# Tuning a minibinder against a cupin domain

The target is a cupin type-2 domain-containing protein from Pseudomonadota.

Target sequence: MSDCKNHENTCNAKKGTHFTAYESGSRKDWPAHTVELPGLGEIPGKHFLKAMLGFTGCEISINSMASGAGMPIYHQHQQNEEIYIFIQGKGQLQVDGEVIVVQEGTIVRIAPNGERTWRNNSNEPLLYIIVQVRENSLNQYGLGDAKVPDKAVVWPS

Starting binder sequence: SEELEYVKEKLREALEELKRAEREFQEAKRELQEFIENGGDKKDPERFRYLKRRLERARREYQRASTEFNYYLFLVIILIEQEENQ

A model of the two together, with the target as the first chain:
């Protein structure tokens, strides 16, 4: 049932009928998070959440980039948009040749076919979350999809 | 595929180089810090310059190794996902 037993990657997910909860740890732990790659085992620096938590509408990854490092290639996605959420550090993101200075709190949406690359031109780690989702897939926004049951809220003692 | 297996091997090599480069960078940082704490920057200016150059070379190698690791990690993920979608 759980597929994390032999790899020790993350067995910290808790599941209920309608949820999965995962503890990613403190931000200092993020560079050590791994991705499991067939034939290679656990590789640090990137950690995908979709399969572990059961996402059906997006992929989310936890990422780190070492001081002074970069992505030495441009790439684009053909049908998915991506949202980069920077939570620690400083750096630069380039989309279609336009440079955006990024830092803690910077959020950048990149549409399909936006050619991107990025680098950490600072002296500290750059930590960020990438959300990948099919463009135009959200049909409702805000609380329009919500349902409010007729029952009182109770917090167990 | 033969391409995926080649790139996987390059990623293994890049990771090992990254680990070595990181250790060398941290050691160079620690040695310079200890040298300064002991007053060495004033007592021995020639060794101070050497230690600064060593730290800078180690920093650049760590940055190069990390960038190369990012490249091969990206390629491996792309190729794996392309084969899964066939």
């Amino acid at each position: 049932m759980s597929d994390c037993k032999n790899h020790e990657n993350t067995c910290n997910a808790k599941k209920g009928t309608h949820f999965t909860a995962y503890e990613s740890g403190s931000r200092k732990d993020w560079p050590a998070h791994t991705v499991e790659l067939p034939g290679l085992g656990e590789i640090p620096g990137k950690h995908f959440l979709k399969a572990m938590l059961g996402f059906t509408g997006c992929e989310i990854s936890i990422n780190s980039m070492a001081s002074g490092a970069g992505m030495p290639i441009y790439h684009q996605h053909q049908q998915n948009e991506e949202i980069y959420i920077f939570i620690q550090g400083k750096g630069q993101l380039q989309v279609d040749g336009e440079v955006i200075v990024v830092q803690e709190g910077t959020i950048v949406r990149i549409a399909p076919n936006g050619e991107r690359t990025w680098r950490n031109n600072s002296n500290e780690p750059l930590l960020y979350i990438i959300v990948q989702v099919r463009e135009n897939s959200l049909n409702q926004y805000g609380l329009g999809d919500a349902k409010v049951p007729d029952k009182a809220v109770v917090w167990p003692s | 595929s033969e391409e995926l297996e080649y790139v996987k091997e390059k990623l293994r090599e890049a990771l090992e180089e990254l680990k070595r480069a990181e250790r060398e960078f941290q050691e160079a940082k620690r040695e310079l810090q200890e040298f300064i704490e002991n007053g060495g920057d004033k007592k021995d200016p020639e060794r101070f310059r050497y230690l600064k150059r060593r730290l800078e070379r180690a920093r650049r190698e760590y940055q190069r190794a990390s960038t190369e690791f990012n490249y091969y990690l990206f390629l491996v993920i792309i190729l794996i996902e392309q084969e899964e979608n066939q």

All structures and binding effects described here are computed predictions, and none has been measured.

## The face of the two helices

Round 1 changes the binder from R to K at position 12, T to A at 67, V to A at 76 and I to M at 77. Predicted affinity decreases sharply. K12 and M77 keep their predecessors' packing partners, but positions 12 and 67 lose hydrogen bonds to the target backbone at G39 and G70, respectively. Those losses may outweigh new packing elsewhere. The starting design remains the parent, the best design so far.

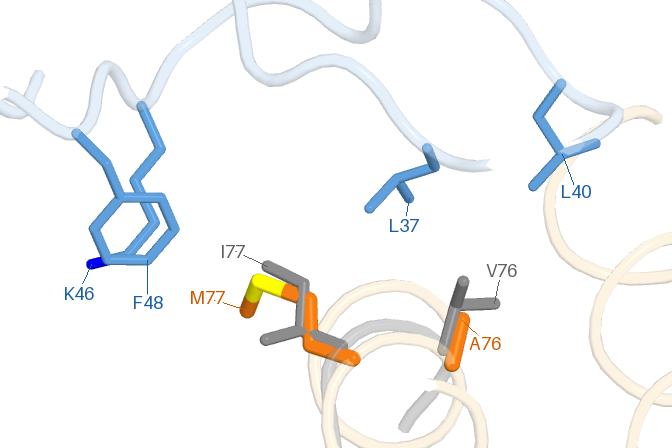
I to M at position 77 and V to A at 76 near target L37, L40, K46 and F48, with old side chains gray, new ones orange and target residues blue. Only one of the repeated predictions is pictured each time, with dashes for its possible hydrogen bonds; only those that persist from model to model count as bonds in the text.

In round 2, K to A at position 43, Q to G at 63 and R to A at 64 leave predicted affinity about level. Positions 43 and 64 have no stable target contact to lose. Glycine gives up most of the packing against target G68, while binder R59 reaches target N123. The parent is kept.

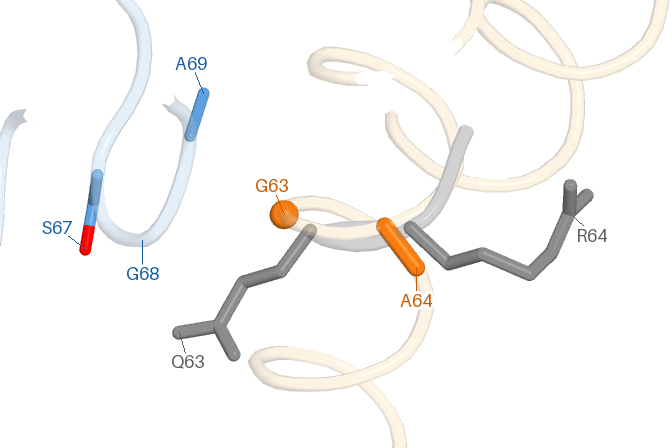
Q to G at position 63 and R to A at 64, with target S67, G68 and A69.

Round 3 combines R to I at position 12, Q to H at 63 and V to W at 76, and the modelled interface deteriorates severely. The binder cannot be placed reliably, so its new contacts are unknown. Tryptophan may be too bulky where valine grazes target L37 and L40.

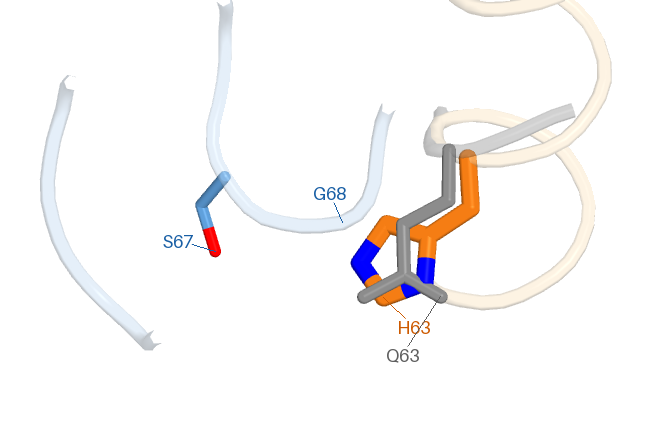
Q to H at position 63, beside target S67 and G68.

Round 4 brings R to E at position 12, Y to L at 62, F to D at 69 and Y to K at 71. Predicted affinity holds roughly steady, and the parent stays. Positions 62 and 69 disengage and the bond to target G39 disappears, but binder L15 and L73 pick up target I43, perhaps compensating. K71 still lies against target P72 and I73, suggesting that lysine's hydrocarbon stem can stand in for a ring.

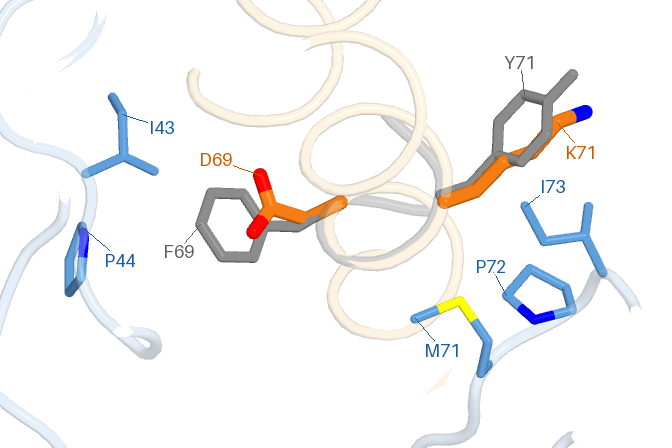
Y to K at position 71 and F to D at 69, with target I43, P44, P72 and I73.

With K to F at position 8, L to Q at 11, Y to Q at 62 and F to G at 69, round 5 sees a large decrease in predicted affinity. Positions 62 and 69 disengage again, which round 4 tolerates. Likelier causes are the lost hydrogen bond from binder K8 to the backbone of target P38, a polar glutamine against target L40, or glycine loosening the helix.

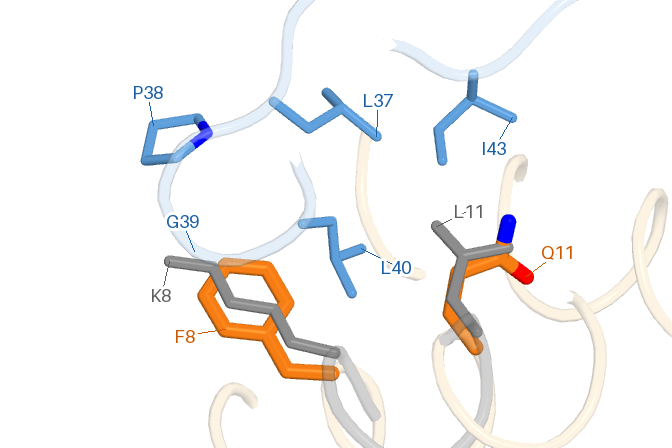
K to F at position 8 and L to Q at 11, near target L37, P38 and L40.

Round 6 tests R to I at position 12, Q to R at 63, Y to A at 71 and I to A at 77. The modelled interface deteriorates greatly, leaving no dependable arrangement to inspect. Alanine is probably too short to replace the packing of binder Y71 on target P72 and I73, or of binder I77 on target K46 and F48.

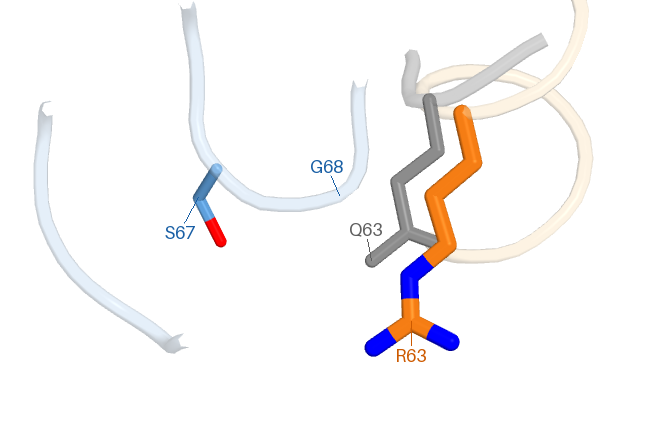
Q to R at position 63, beside target S67 and G68.

## The central patch and its neighbours

The replacements in round 7 are K to Y at position 8, N to K at 70, L to A at 73 and F to D at 74. Predicted affinity decreases steeply, and the binder's placement becomes uncertain. The parent's F74 covers target M71, I73 and H75, a largely nonpolar surface where burying aspartate would plausibly be costly.

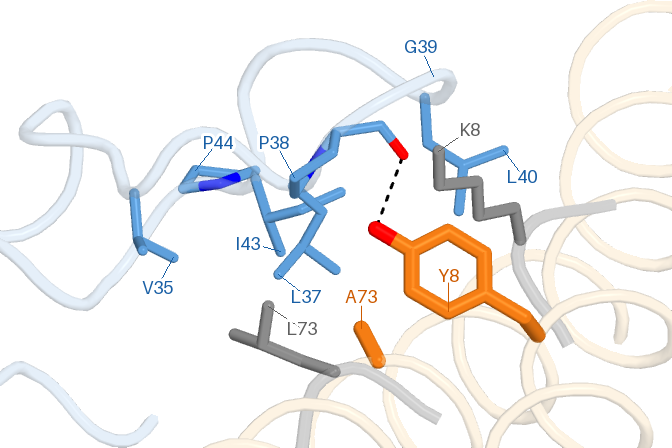
K to Y at position 8 and L to A at 73, with target L37, P38, L40 and I43.

Round 8 introduces K to N at position 8, L to F at 73, F to Q at 74 and I to T at 77. The modelled interface deteriorates drastically, and no trustworthy contacts emerge. Polar side chains at 74 and 77 may be poor substitutes for hydrophobic ones against target M71, I73 and F48.

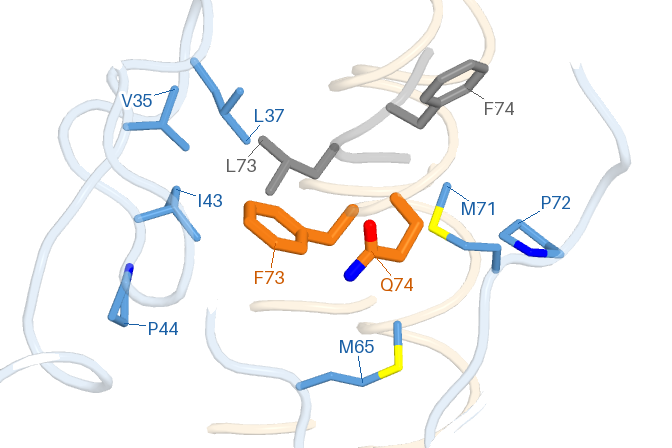
L to F at position 73 and F to Q at 74, near target V35, L37, I43 and M71.

In round 9, K to L at position 8, Y to F at 62 and N to Y at 70 greatly decrease predicted affinity. Binder Y70 finds target M65 and A69 and hydrogen-bonds to the backbone of target A66. However, the parent's bonds from K8, R12 and N70 to target P38, G39 and G70 vanish, and the new contacts apparently cannot make up for them.

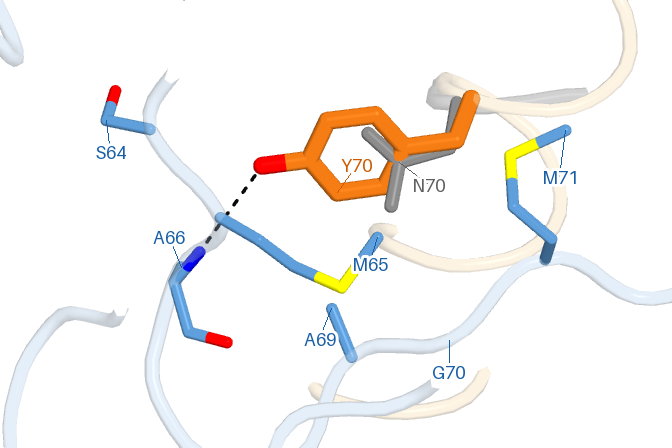
N to Y at position 70, among target M65, A66, A69, G70 and M71.

Round 10 makes L to F at position 15, F to Y at 69, F to L at 74 and I to K at 77. The modelled interface deteriorates badly, with no credible bound structure. Possibly the new lysine is repelled by target K46, or leucine covers target M71 and I73 less well than a ring.

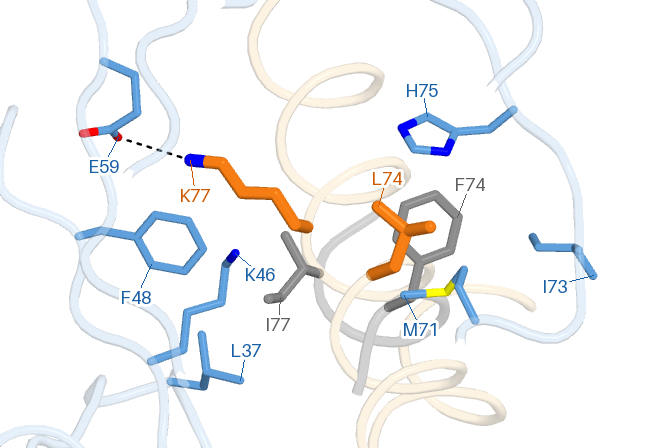
F to L at position 74 and I to K at 77, with target K46, F48, M71 and I73.

After T to M at position 67, Y to D at 71 and V to I at 76 in round 11, predicted affinity decreases heavily. The complex is too uncertain to read. Methionine cannot reproduce threonine's hydroxyl bond to target G70, however, and aspartate lacks the nonpolar surface that tyrosine or lysine offers target P72 and I73.

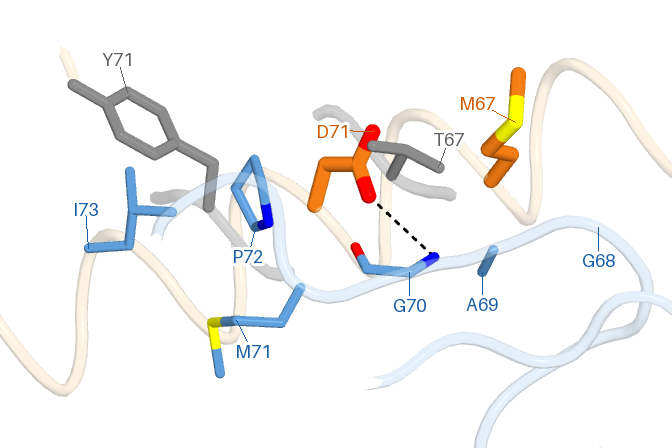
T to M at position 67 and Y to D at 71, near target G70, P72 and I73.

## Along the target loop from S67 to H75

Round 12 applies R to F at position 59, Q to G at 63 and S to G at 66. The modelled interface improves. Whereas the parent's R59 has no lasting contact, F59 rests against two target loops, at S67 and G68 and at S122 and N123. Binder Y62 also gains target S67. Both glycines only skim the target, so the ring is the likeliest contributor, although it is not tested alone. This design becomes the parent.

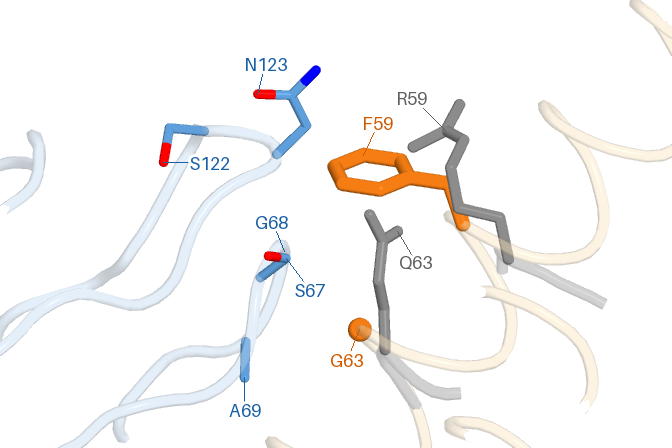
R to F at position 59 and Q to G at 63, with target S67, G68, S122 and N123.

Round 13 tries Y to L at position 62, G to Q at 63 and V to A at 76, with essentially no change in predicted affinity. Leucine loses most of the packing on target A66 and S67, while glutamine hydrogen-bonds to the backbone of target G68. These effects may cancel, or each may be small. The parent is retained.

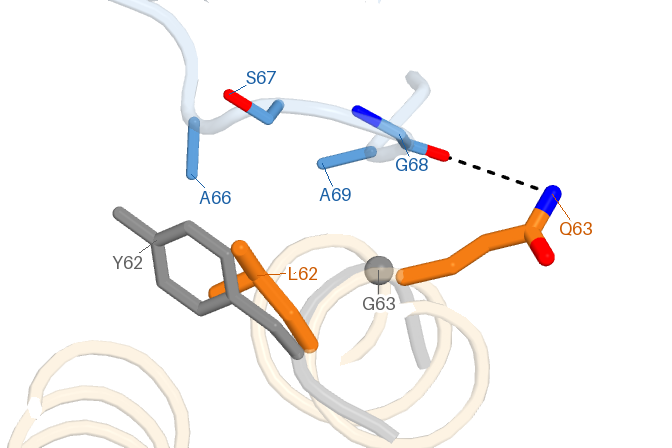
G to Q at position 63 and Y to L at 62, beside target A66 through A69.

In round 14, L to M at position 11, K to A at 29 and F to Y at 74 decrease predicted affinity. M11 gains packing on target L40 and I43, Y74 keeps phenylalanine's partners, and A29 loses only a glancing contact with target N123 and E124. The contacts do not readily explain the decline.

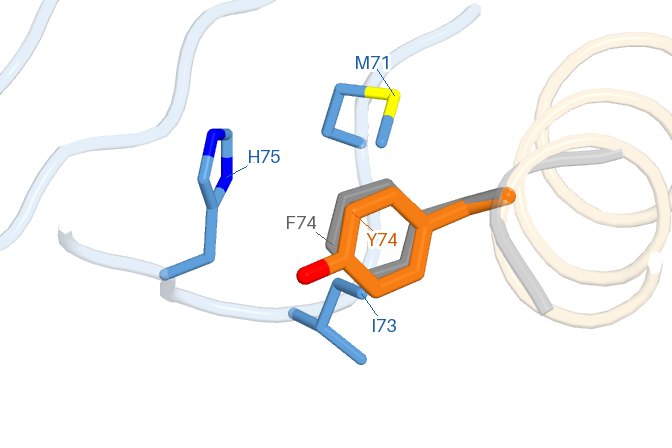
F to Y at position 74, against target M71, I73 and H75.

Round 15 combines K to R at position 8, R to Y at 12, T to V at 67 and F to H at 74. The modelled interface deteriorates sharply. Valine resembles threonine in shape but lacks its hydroxyl, and the bond from 67 to target G70 goes, as does that from 8 to target P38. Binder I77 also leaves target F48. A new bond from Y12 to the backbone of target L40 seems insufficient compensation.

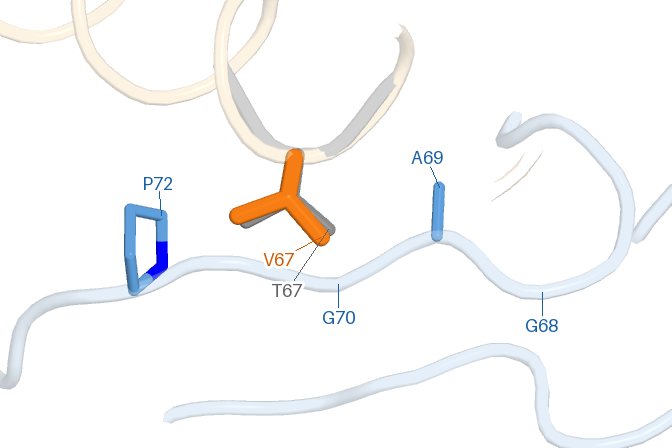
T to V at position 67, beside target A69, G70 and P72.

Round 16 carries L to A at position 15, T to M at 67 and N to S at 70, and predicted affinity decreases by a wide margin. Alanine no longer reaches target P44, and neither M67 nor S70 bonds to target G70. Serine is polar but apparently too short, suggesting that reach matters as well as chemistry.

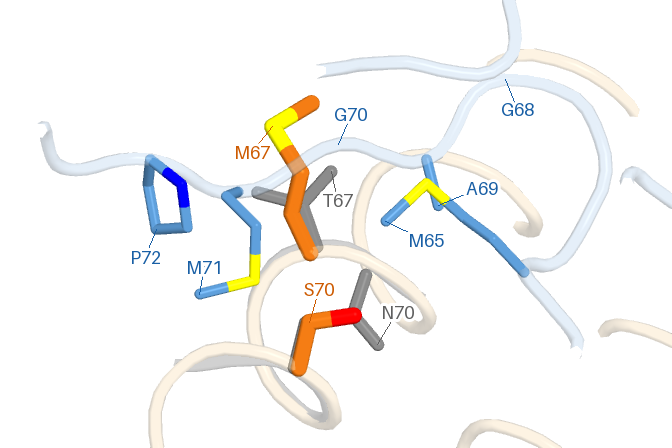
T to M at position 67 and N to S at 70, with target A69 through P72.

## The two ends of the interface

Round 17 introduces E to Q at position 13, R to A at 30, F to Y at 59 and Y to N at 62. Predicted affinity increases. Y59 preserves the ring's packing and adds hydrogen bonds to the backbone of target N121 and S122, while N62 trades packing for a bond to the backbone of target S67. Binder F25 now meets target S67 and N123, and binder K29 bonds to the latter's backbone. Since positions 13 and 30 make no steady contact, this network is the probable source of the gain. All four replacements pass into the new parent.

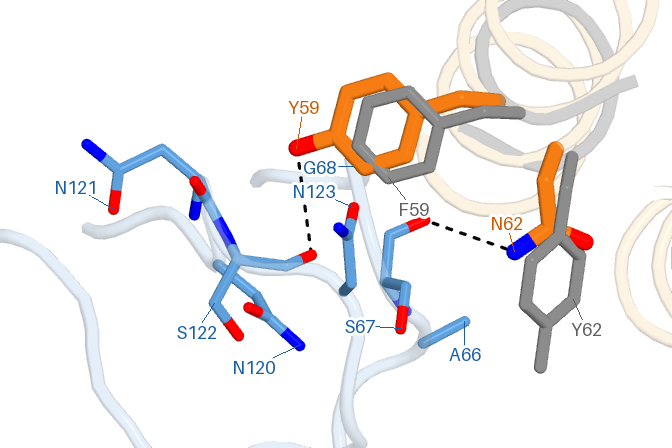
F to Y at position 59 and Y to N at 62, with target S67, G68 and N121 through N123.

With K to M at position 8, R to Q at 12, G to Y at 63 and I to F at 77, the modelled interface deteriorates in round 18. F77 extends to target V35 and L37, but binder I80 loses target L37 and P38, perhaps displaced by the ring. Hydrogen bonds to target P38, G39 and N121 also disappear.

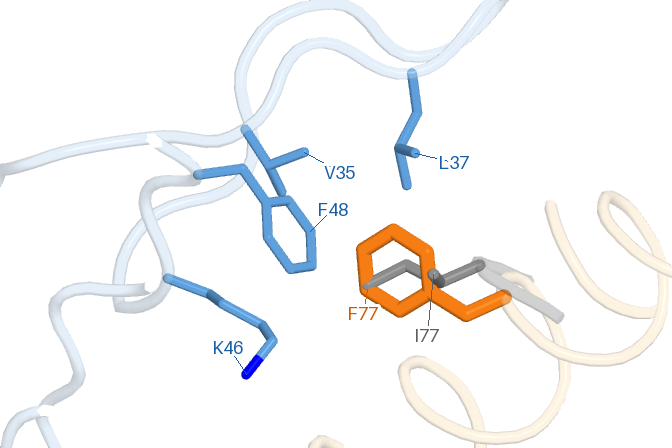
I to F at position 77, among target V35, L37, K46 and F48.

## The interface as a whole

The best design comes from round 17. It differs from the start by E to Q at position 13, R to A at 30, R to Y at 59, Y to N at 62, Q to G at 63 and S to G at 66.

Final binder sequence: SEELEYVKEKLRQALEELKRAEREFQEAKAELQEFIENGGDKKDPERFRYLKRRLERAYRENGRAGTEFNYYLFLVIILIEQEENQ

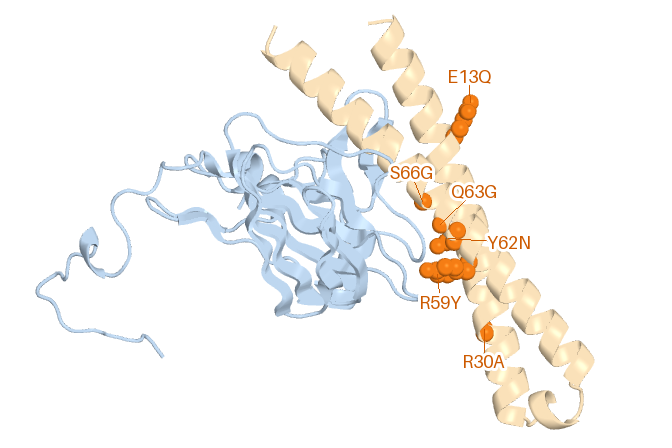
The final complex, with the target pale blue, the binder pale orange and side chains that differ from the start as orange spheres.

The predictions favor a binder that hydrogen-bonds to the exposed backbone of the target's loops. That means lysine at binder position 8 for target P38, threonine at 67 and asparagine at 70 for target G70, and asparagine at 62 for target S67. At 59 they favor an aromatic ring spanning two loops, preferably tyrosine, which can both pack and bond.

They also favor nonpolar packing of the appropriate size: phenylalanine at 74 against target M71, I73 and H75, isoleucine at 77 against target K46 and F48, and a ring or long hydrocarbon stem at 71. Binder positions 12, 63, 69 and 76 appear more forgiving, as each accepts at least one replacement.

Replacements at 8, 67, 70, 74 and 77 are best avoided, since every design carrying one has lower predicted affinity, even when it gains other contacts. Because each round changes several residues together, these preferences remain inferences about the individual positions.